# Shaping a minibinder against a phage protein

The target is a phage protein.

Target sequence: MIDVTTVSQNDPFEFQVTVKEKDSESQHRVTMGSDDYHKLGGNDTSPEECIEAAFRFLLDREPKESILGKFDVSVISRYFPEFRDKFPDYLKA

Starting binder: NRLREEAKKRVWAFLSKYISDPKLRTKLRTLIRRNSMLGLLKLAEEAAEENGIEDKEEFFEQFDRNVRDLMIQ

Predicted complex (target, then binder):
């Protein structure tokens, strides 16, 4: 379960993300610049939905314990070049 | 895959220089074997802090160069 709470709606957007599993949870502080938000979802997706989808992408590939405690969303595309191409698959159907 | 195995050797050669703790060296081997990009980055950040790396930009440029071939899948 991925819980995204907006900390700031100013540029950059800032979020607190909690990943809850049966026996554990992790917390992450994430930033997203408005340029990145536009490229990821723009008009049809809220900033929180973008972050939730980004975490679904990451959790398919990494355990929550490997996800950084604090990072900007640009880190994802830096180490997962397919992120922008695959990201739409992770938005809610 | 010979290219992927060579990339793993380069990542080991780079990061193991900064990690002497046996527990962390075992963690490094596991992260490399599993191709965990964020796990490797997280360990690299810890290693840079432990070693007092002053030029972190150069350190992470070297890290990125060494993991590049692992990212191509």
């Amino acid at each position: 379960m991925i819980d995204v709470t907006t900390v700031s709606q100013n540029d950059p957007f800032e979020f607190q993300v909690t990943v809850k599993e049966k026996d554990s949870e992790s917390q992450h502080r994430v930033t997203m610049g408005s340029d990145d938000y536009h490229k990821l979802g723009g008009n049809d997706t809220s900033p929180e939905e973008c972050i939730e989808a980004a975490f679904r992408f990451l959790l398919d590939r990494e355990p929550k314990e490997s996800i950084l405690g604090k990072f900007d969303v640009s880190v994802i595309s830096r180490y997962f070049p397919e992120f922008r191409d695959k990201f739409p698959d992770y938005l809610k159907a | 895959n010979r290219l992927r195995e060579e990339a793993k050797k380069r990542v080991w050669a780079f990061l193991s220089k900064y990690i002497s703790d046996p527990k962390l060296r075992t963690k490094l081997r596991t992260l490399i074997r599993r191709n965990s990009m964020l796990g490797l980055l997280k360990l690299a950040e810890e290693a840079a802090e432990e070693n007092g790396i002053e030029d972190k930009e150069e350190f992470f440029e070297q890290f990125d160069r060494n993991v590049r071939d692992l990212m191509i899948q």

All structures and binding outcomes here are computed predictions, not experimental measurements.

## The start of helix 3 and its preceding loop

Trial 1 changes the binder's S to P at position 36 and D to S at position 64. Loop residue S36 hydrogen-bonds to target E62, while D64, on helix 4, lies against target Y79 and hydrogen-bonds to it. The predicted effect on binding is strongly unfavorable. No reliable complex emerges, so blaming lost hydrogen bonds is only a guess.

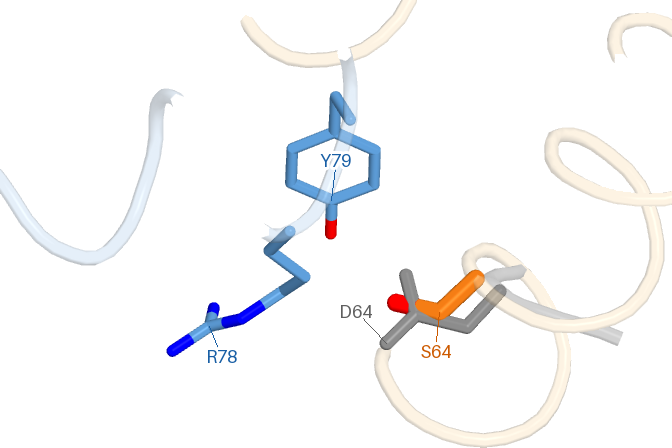
D to S at position 64, overlaid on the parent's pose, with the old side chain gray, the new one orange, and target R78 and Y79 blue. The close-ups each come from a single predicted structure, whose polar contacts are dashed; the text goes by what most predictions agree on, which may be fewer bonds.

Trial 2 makes S to N at position 36 and M to A at position 37. Both original residues hydrogen-bond to target E62, M37 through its backbone in helix 3. The pair is predicted to disfavor binding heavily. The binder cannot be placed with confidence, perhaps because the junction facing E62 is disturbed.

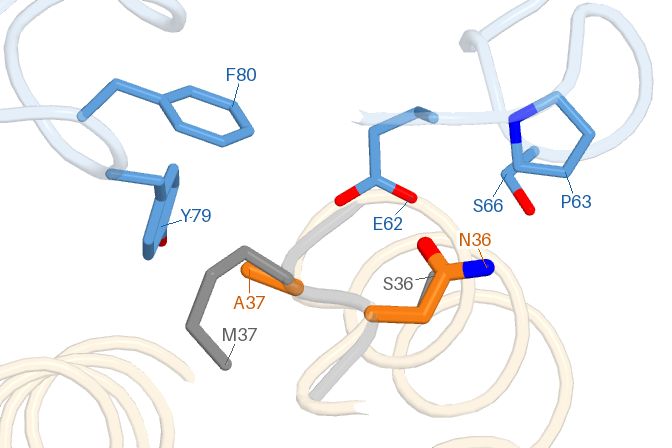
S to N at position 36 and M to A at position 37, overlaid near target E62, P63 and F80.

Trial 3 combines M to Y at position 37 with K to N at position 42. M37 bonds to target E62, and K42 reaches the backbone of target E65 while resting on L68. The variant is modelled to fall far below the parent sequence. Its placement is uncertain, but asparagine may be too short to replace lysine.

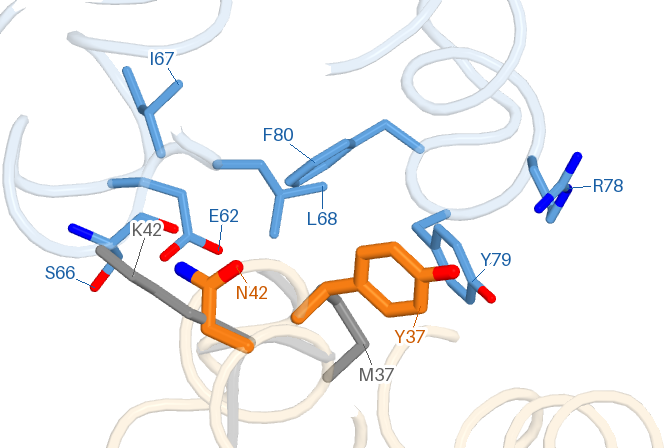
M to Y at position 37 and K to N at position 42, overlaid near target E62, L68 and F80.

Trial 4 makes L to F at position 38 and R to E at position 65. L38 nestles among target L58, E62, S66, I67 and F80, with a backbone hydrogen bond to E62; binder R65 has no lasting contact. The computed call is unfavorable. F38 reaches further, to target V75 and I76, but loses the E62 bond, and binder V67 leaves target Y79. The ring may be shifting the binder's seat.

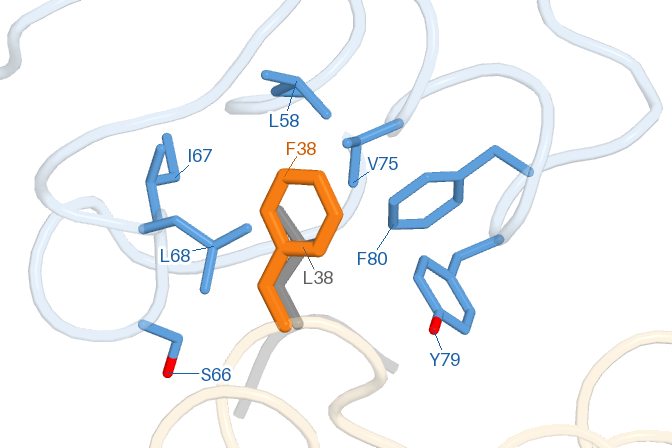
L to F at position 38, among target L58, I67, V75 and F80.

## Helix 4 and positions off the interface

Trial 5 makes F to Y at position 63, D to L at position 64 and M to Y at position 71. All three original residues touch target Y79. The set strongly disfavors predicted binding. No dependable pose results; extra bulk and the removal of D64's hydrogen-bonding group plausibly spoil the cradle around that tyrosine.

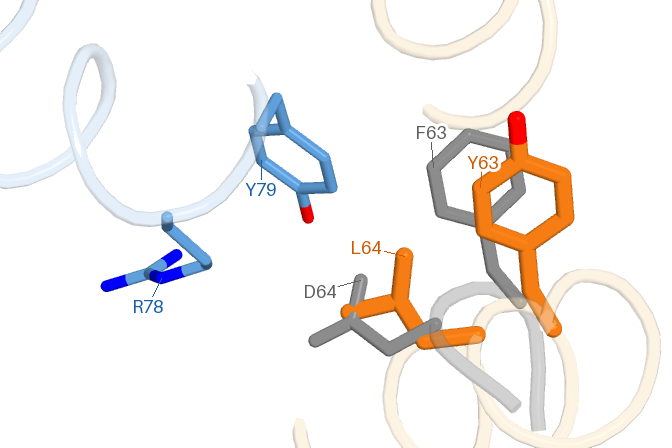
F to Y at position 63 and D to L at position 64, overlaid beside target R78 and Y79.

Trial 6 makes K to R at position 8, L to A at position 31 and E to A at position 61, on helices 1, 2 and 4. None of these sites consistently touches the target. The variant roughly matches the parent sequence in predicted binding and is not kept. The new residues also stay off the interface, which probably explains the tolerance.

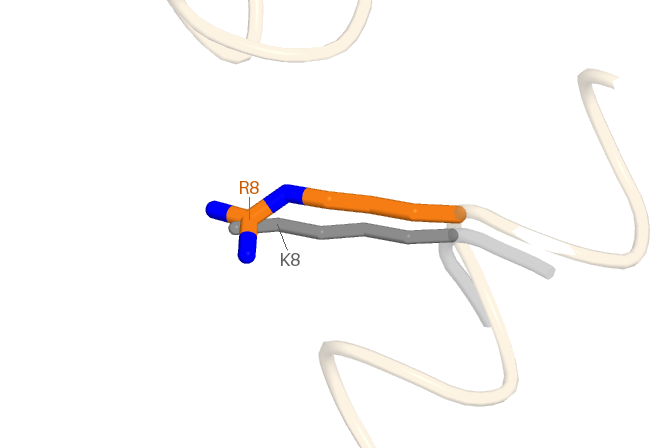
K to R at position 8, with no target residue close enough to draw.

## Helices 3 and 4 together

Trial 7 pairs K to V at position 42 with V to M at position 67. K42 engages target E65 and L68, and binder V67 touches target Y79. The predicted verdict is very unfavorable. The docking is unresolved, though valine cannot supply lysine's side-chain hydrogen bond, and methionine might crowd Y79.

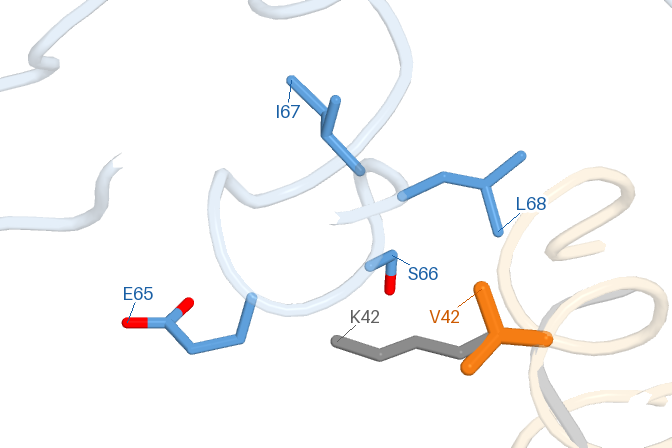
K to V at position 42, overlaid beside target E65 through L68.

Trial 8 makes L to Y at position 38, G to Y at position 39 and F to Y at position 63. L38 sits against target L58 and F80, G39 grazes E62 and S66, and F63 meets Y79. These substitutions are expected to weaken binding greatly. No trustworthy arrangement appears; two adjacent tyrosines may be too large for the start of helix 3.

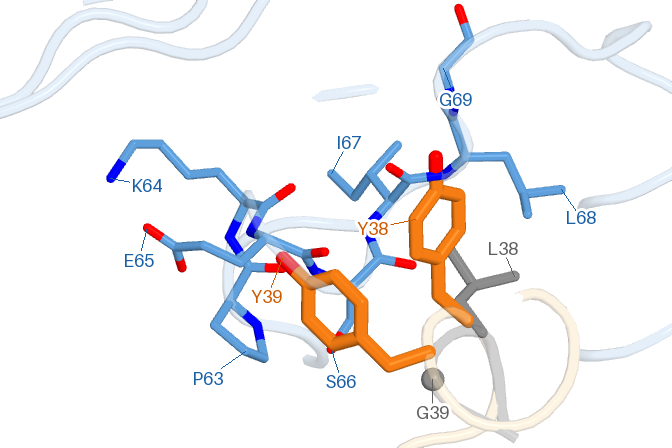
L to Y at position 38 and G to Y at position 39, overlaid near target P63 through G69.

## Around target E62 and F80

Trial 9 makes N to S at position 1, S to L at position 36 and L to F at position 38. N1 has no stable contact, S36 bonds to target E62, and L38 occupies the hydrophobic patch beside it. The variant is predicted to outperform the parent sequence, and replaces it.

L36 now lies against target E62 and P63. F38 reaches target F71, V75 and I76 while keeping its backbone bond to E62. Binder G39 adds backbone bonds to E62 and S66, although K42 leaves target L68. Since F38 also appeared in trial 4, leucine's packing is a plausible source of the gain, but no substitution is isolated.

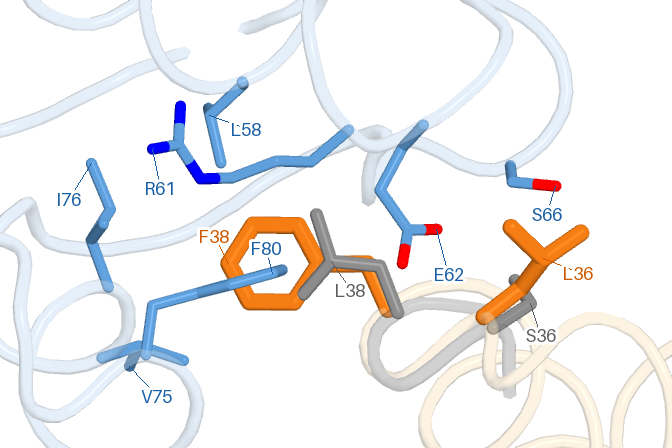
S to L at position 36 and L to F at position 38, with target L58, E62, V75 and F80.

Trial 10 makes M to L at position 37 and F to L at position 38. Both old residues touch target F80 and bond to E62 through their backbones. The pair favors predicted binding, and this variant becomes the parent sequence. Both leucines keep those interactions, and binder K42 regains target L68. L38 covers less of the target than the ring did, suggesting that fit matters more than reach, though L37 may contribute too.

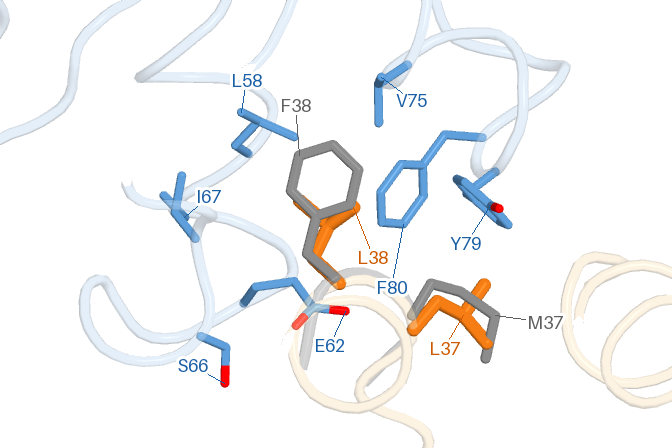
M to L at position 37 and F to L at position 38, with target L58, E62 and F80.

Trial 11 makes L to E at position 36 and K to R at position 42. L36 covers target E62 and P63; K42 holds E65 and L68. The modelled effect is unfavorable. E36 gains a hydrogen bond to target S66, and R42 one to the backbone of I67, but E36 puts negative charge beside E62. That repulsion probably outweighs the new bonds.

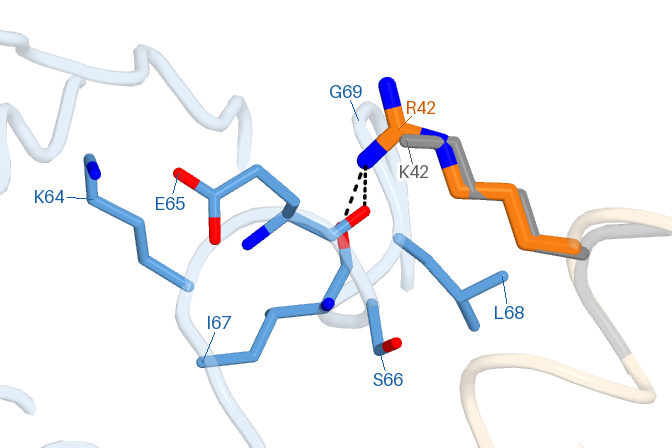
K to R at position 42, beside target E65, I67 and L68.

Trial 12 makes L to W at position 37, L to F at position 41 and F to M at position 63. L37 contacts target E62 and F80, L41 bridges L68 and Y79, and F63 also meets Y79. Predicted binding falls far short of the parent sequence. There is no convincing pose to inspect, but the larger rings may overfill this face.

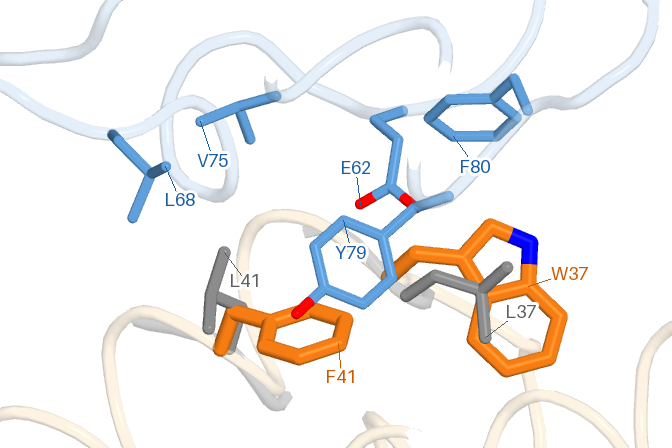
L to W at position 37 and L to F at position 41, overlaid near target L68, Y79 and F80.

Trial 13 makes L to V at position 37 and L to I at position 38. Both leucines touch target F80, and L38 also reaches L58. The change is predicted to disfavor binding. The backbone bonds to E62 survive, but V37 loses F80 and I38 loses L58, both now touching target Y79. Side chains branched next to the backbone seem to fit this patch less well.

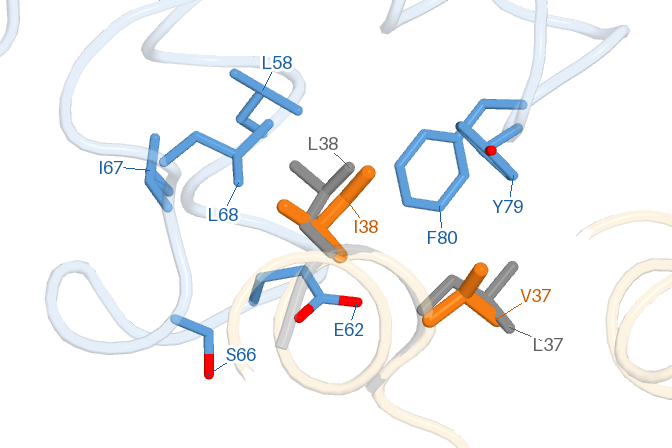
L to V at position 37 and L to I at position 38, with target L58, Y79 and F80.

## The E62 and Y79 patches together

Trial 14 makes L to M at position 38 and M to R at position 71. L38 contacts target L58, E62 and F80, while M71 rests on Y79. The computed call is sharply unfavorable. Yet M38 adds target L68 and F71, and R71 keeps Y79, touches P81 and bonds to the backbone of R78. These contacts do not explain the drop.

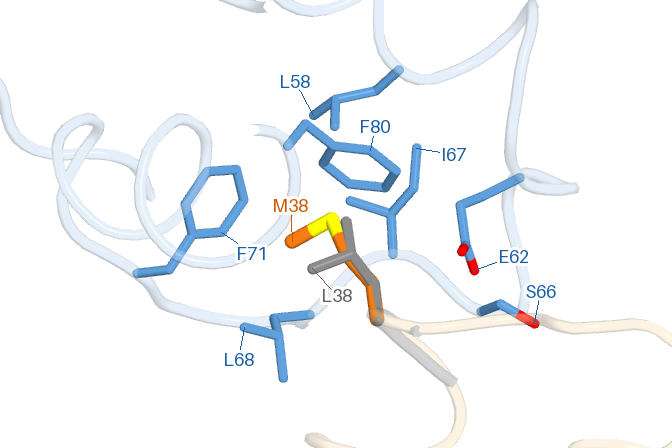
L to M at position 38, among target L58, L68, F71 and F80.

Trial 15 makes L to R at position 36, M to L at position 71 and I to Y at position 72. L36 touches target E62 and P63, M71 touches Y79, and I72 has no persistent partner. The variant is predicted to underperform the parent sequence by a wide margin. R36 and L71 keep their partners and Y72 finds none, but binder L37 loses target F80. That hints at a shift, without clearly accounting for so large a decline.

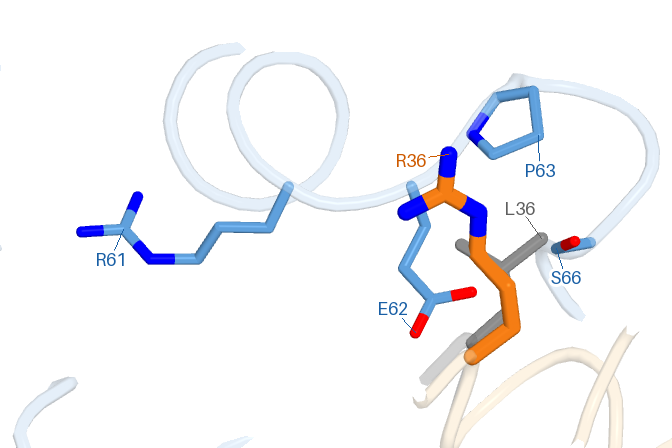
L to R at position 36, near target R61, E62 and P63.

Trial 16 makes L to Y at position 38, G to K at position 39 and D to W at position 64. The backbones of L38 and G39 bond to target E62, and D64 bonds to Y79. The set strongly disfavors modelled binding. The complex is poorly defined, possibly because larger side chains crowd both patches.

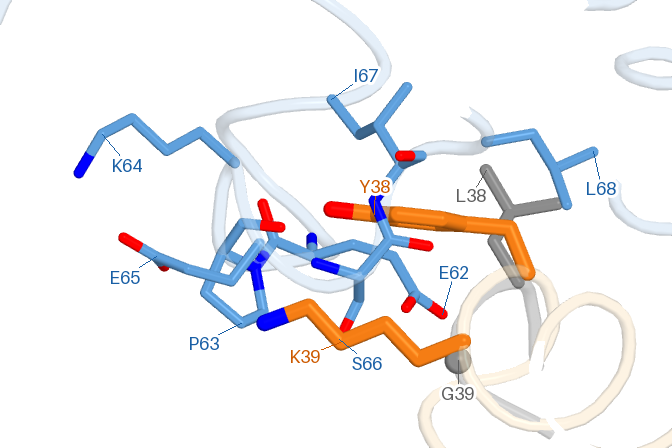
L to Y at position 38 and G to K at position 39, overlaid near target E62 through L68.

## The whole interface

The best design comes from trial 10 and is predicted to bind far better than the start. It carries N to S at position 1, S to L at position 36 and M to L at position 37.

Final binder: SRLREEAKKRVWAFLSKYISDPKLRTKLRTLIRRNLLLGLLKLAEEAAEENGIEDKEEFFEQFDRNVRDLMIQ

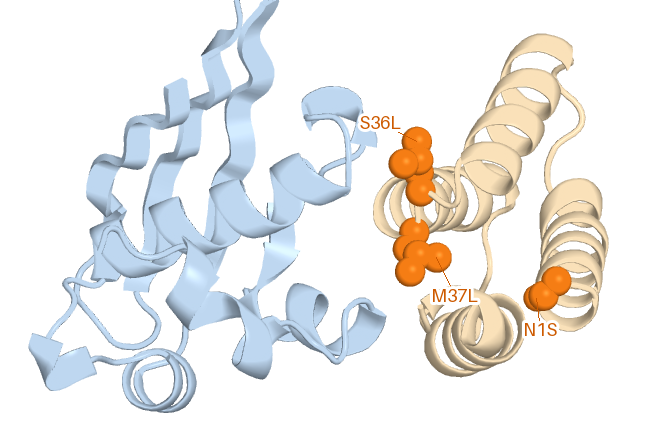
The final complex, with the target pale blue, the binder pale orange, and side chains that differ from the start as orange spheres.

The predictions favor a binder that offers the backbone of positions 37 to 39 to target E62, as suits a carboxylate near the start of a helix. Around those bonds they favor leucines at 36, 37 and 38, covering target P63, F80 and L58, with glycine at 39. Binder L41 and K42 rest on target L68, the lysine also bonding to the backbone of E65. Binder F63, V67 and M71 give target Y79 a hydrophobic cradle, and D64 adds a hydrogen bond.

The predictions argue against charge at 36, valine and isoleucine at 37 and 38, bulk at 39, short side chains at 42, and larger rings around target Y79. Because the substitutions came in groups, each of these preferences remains an inference.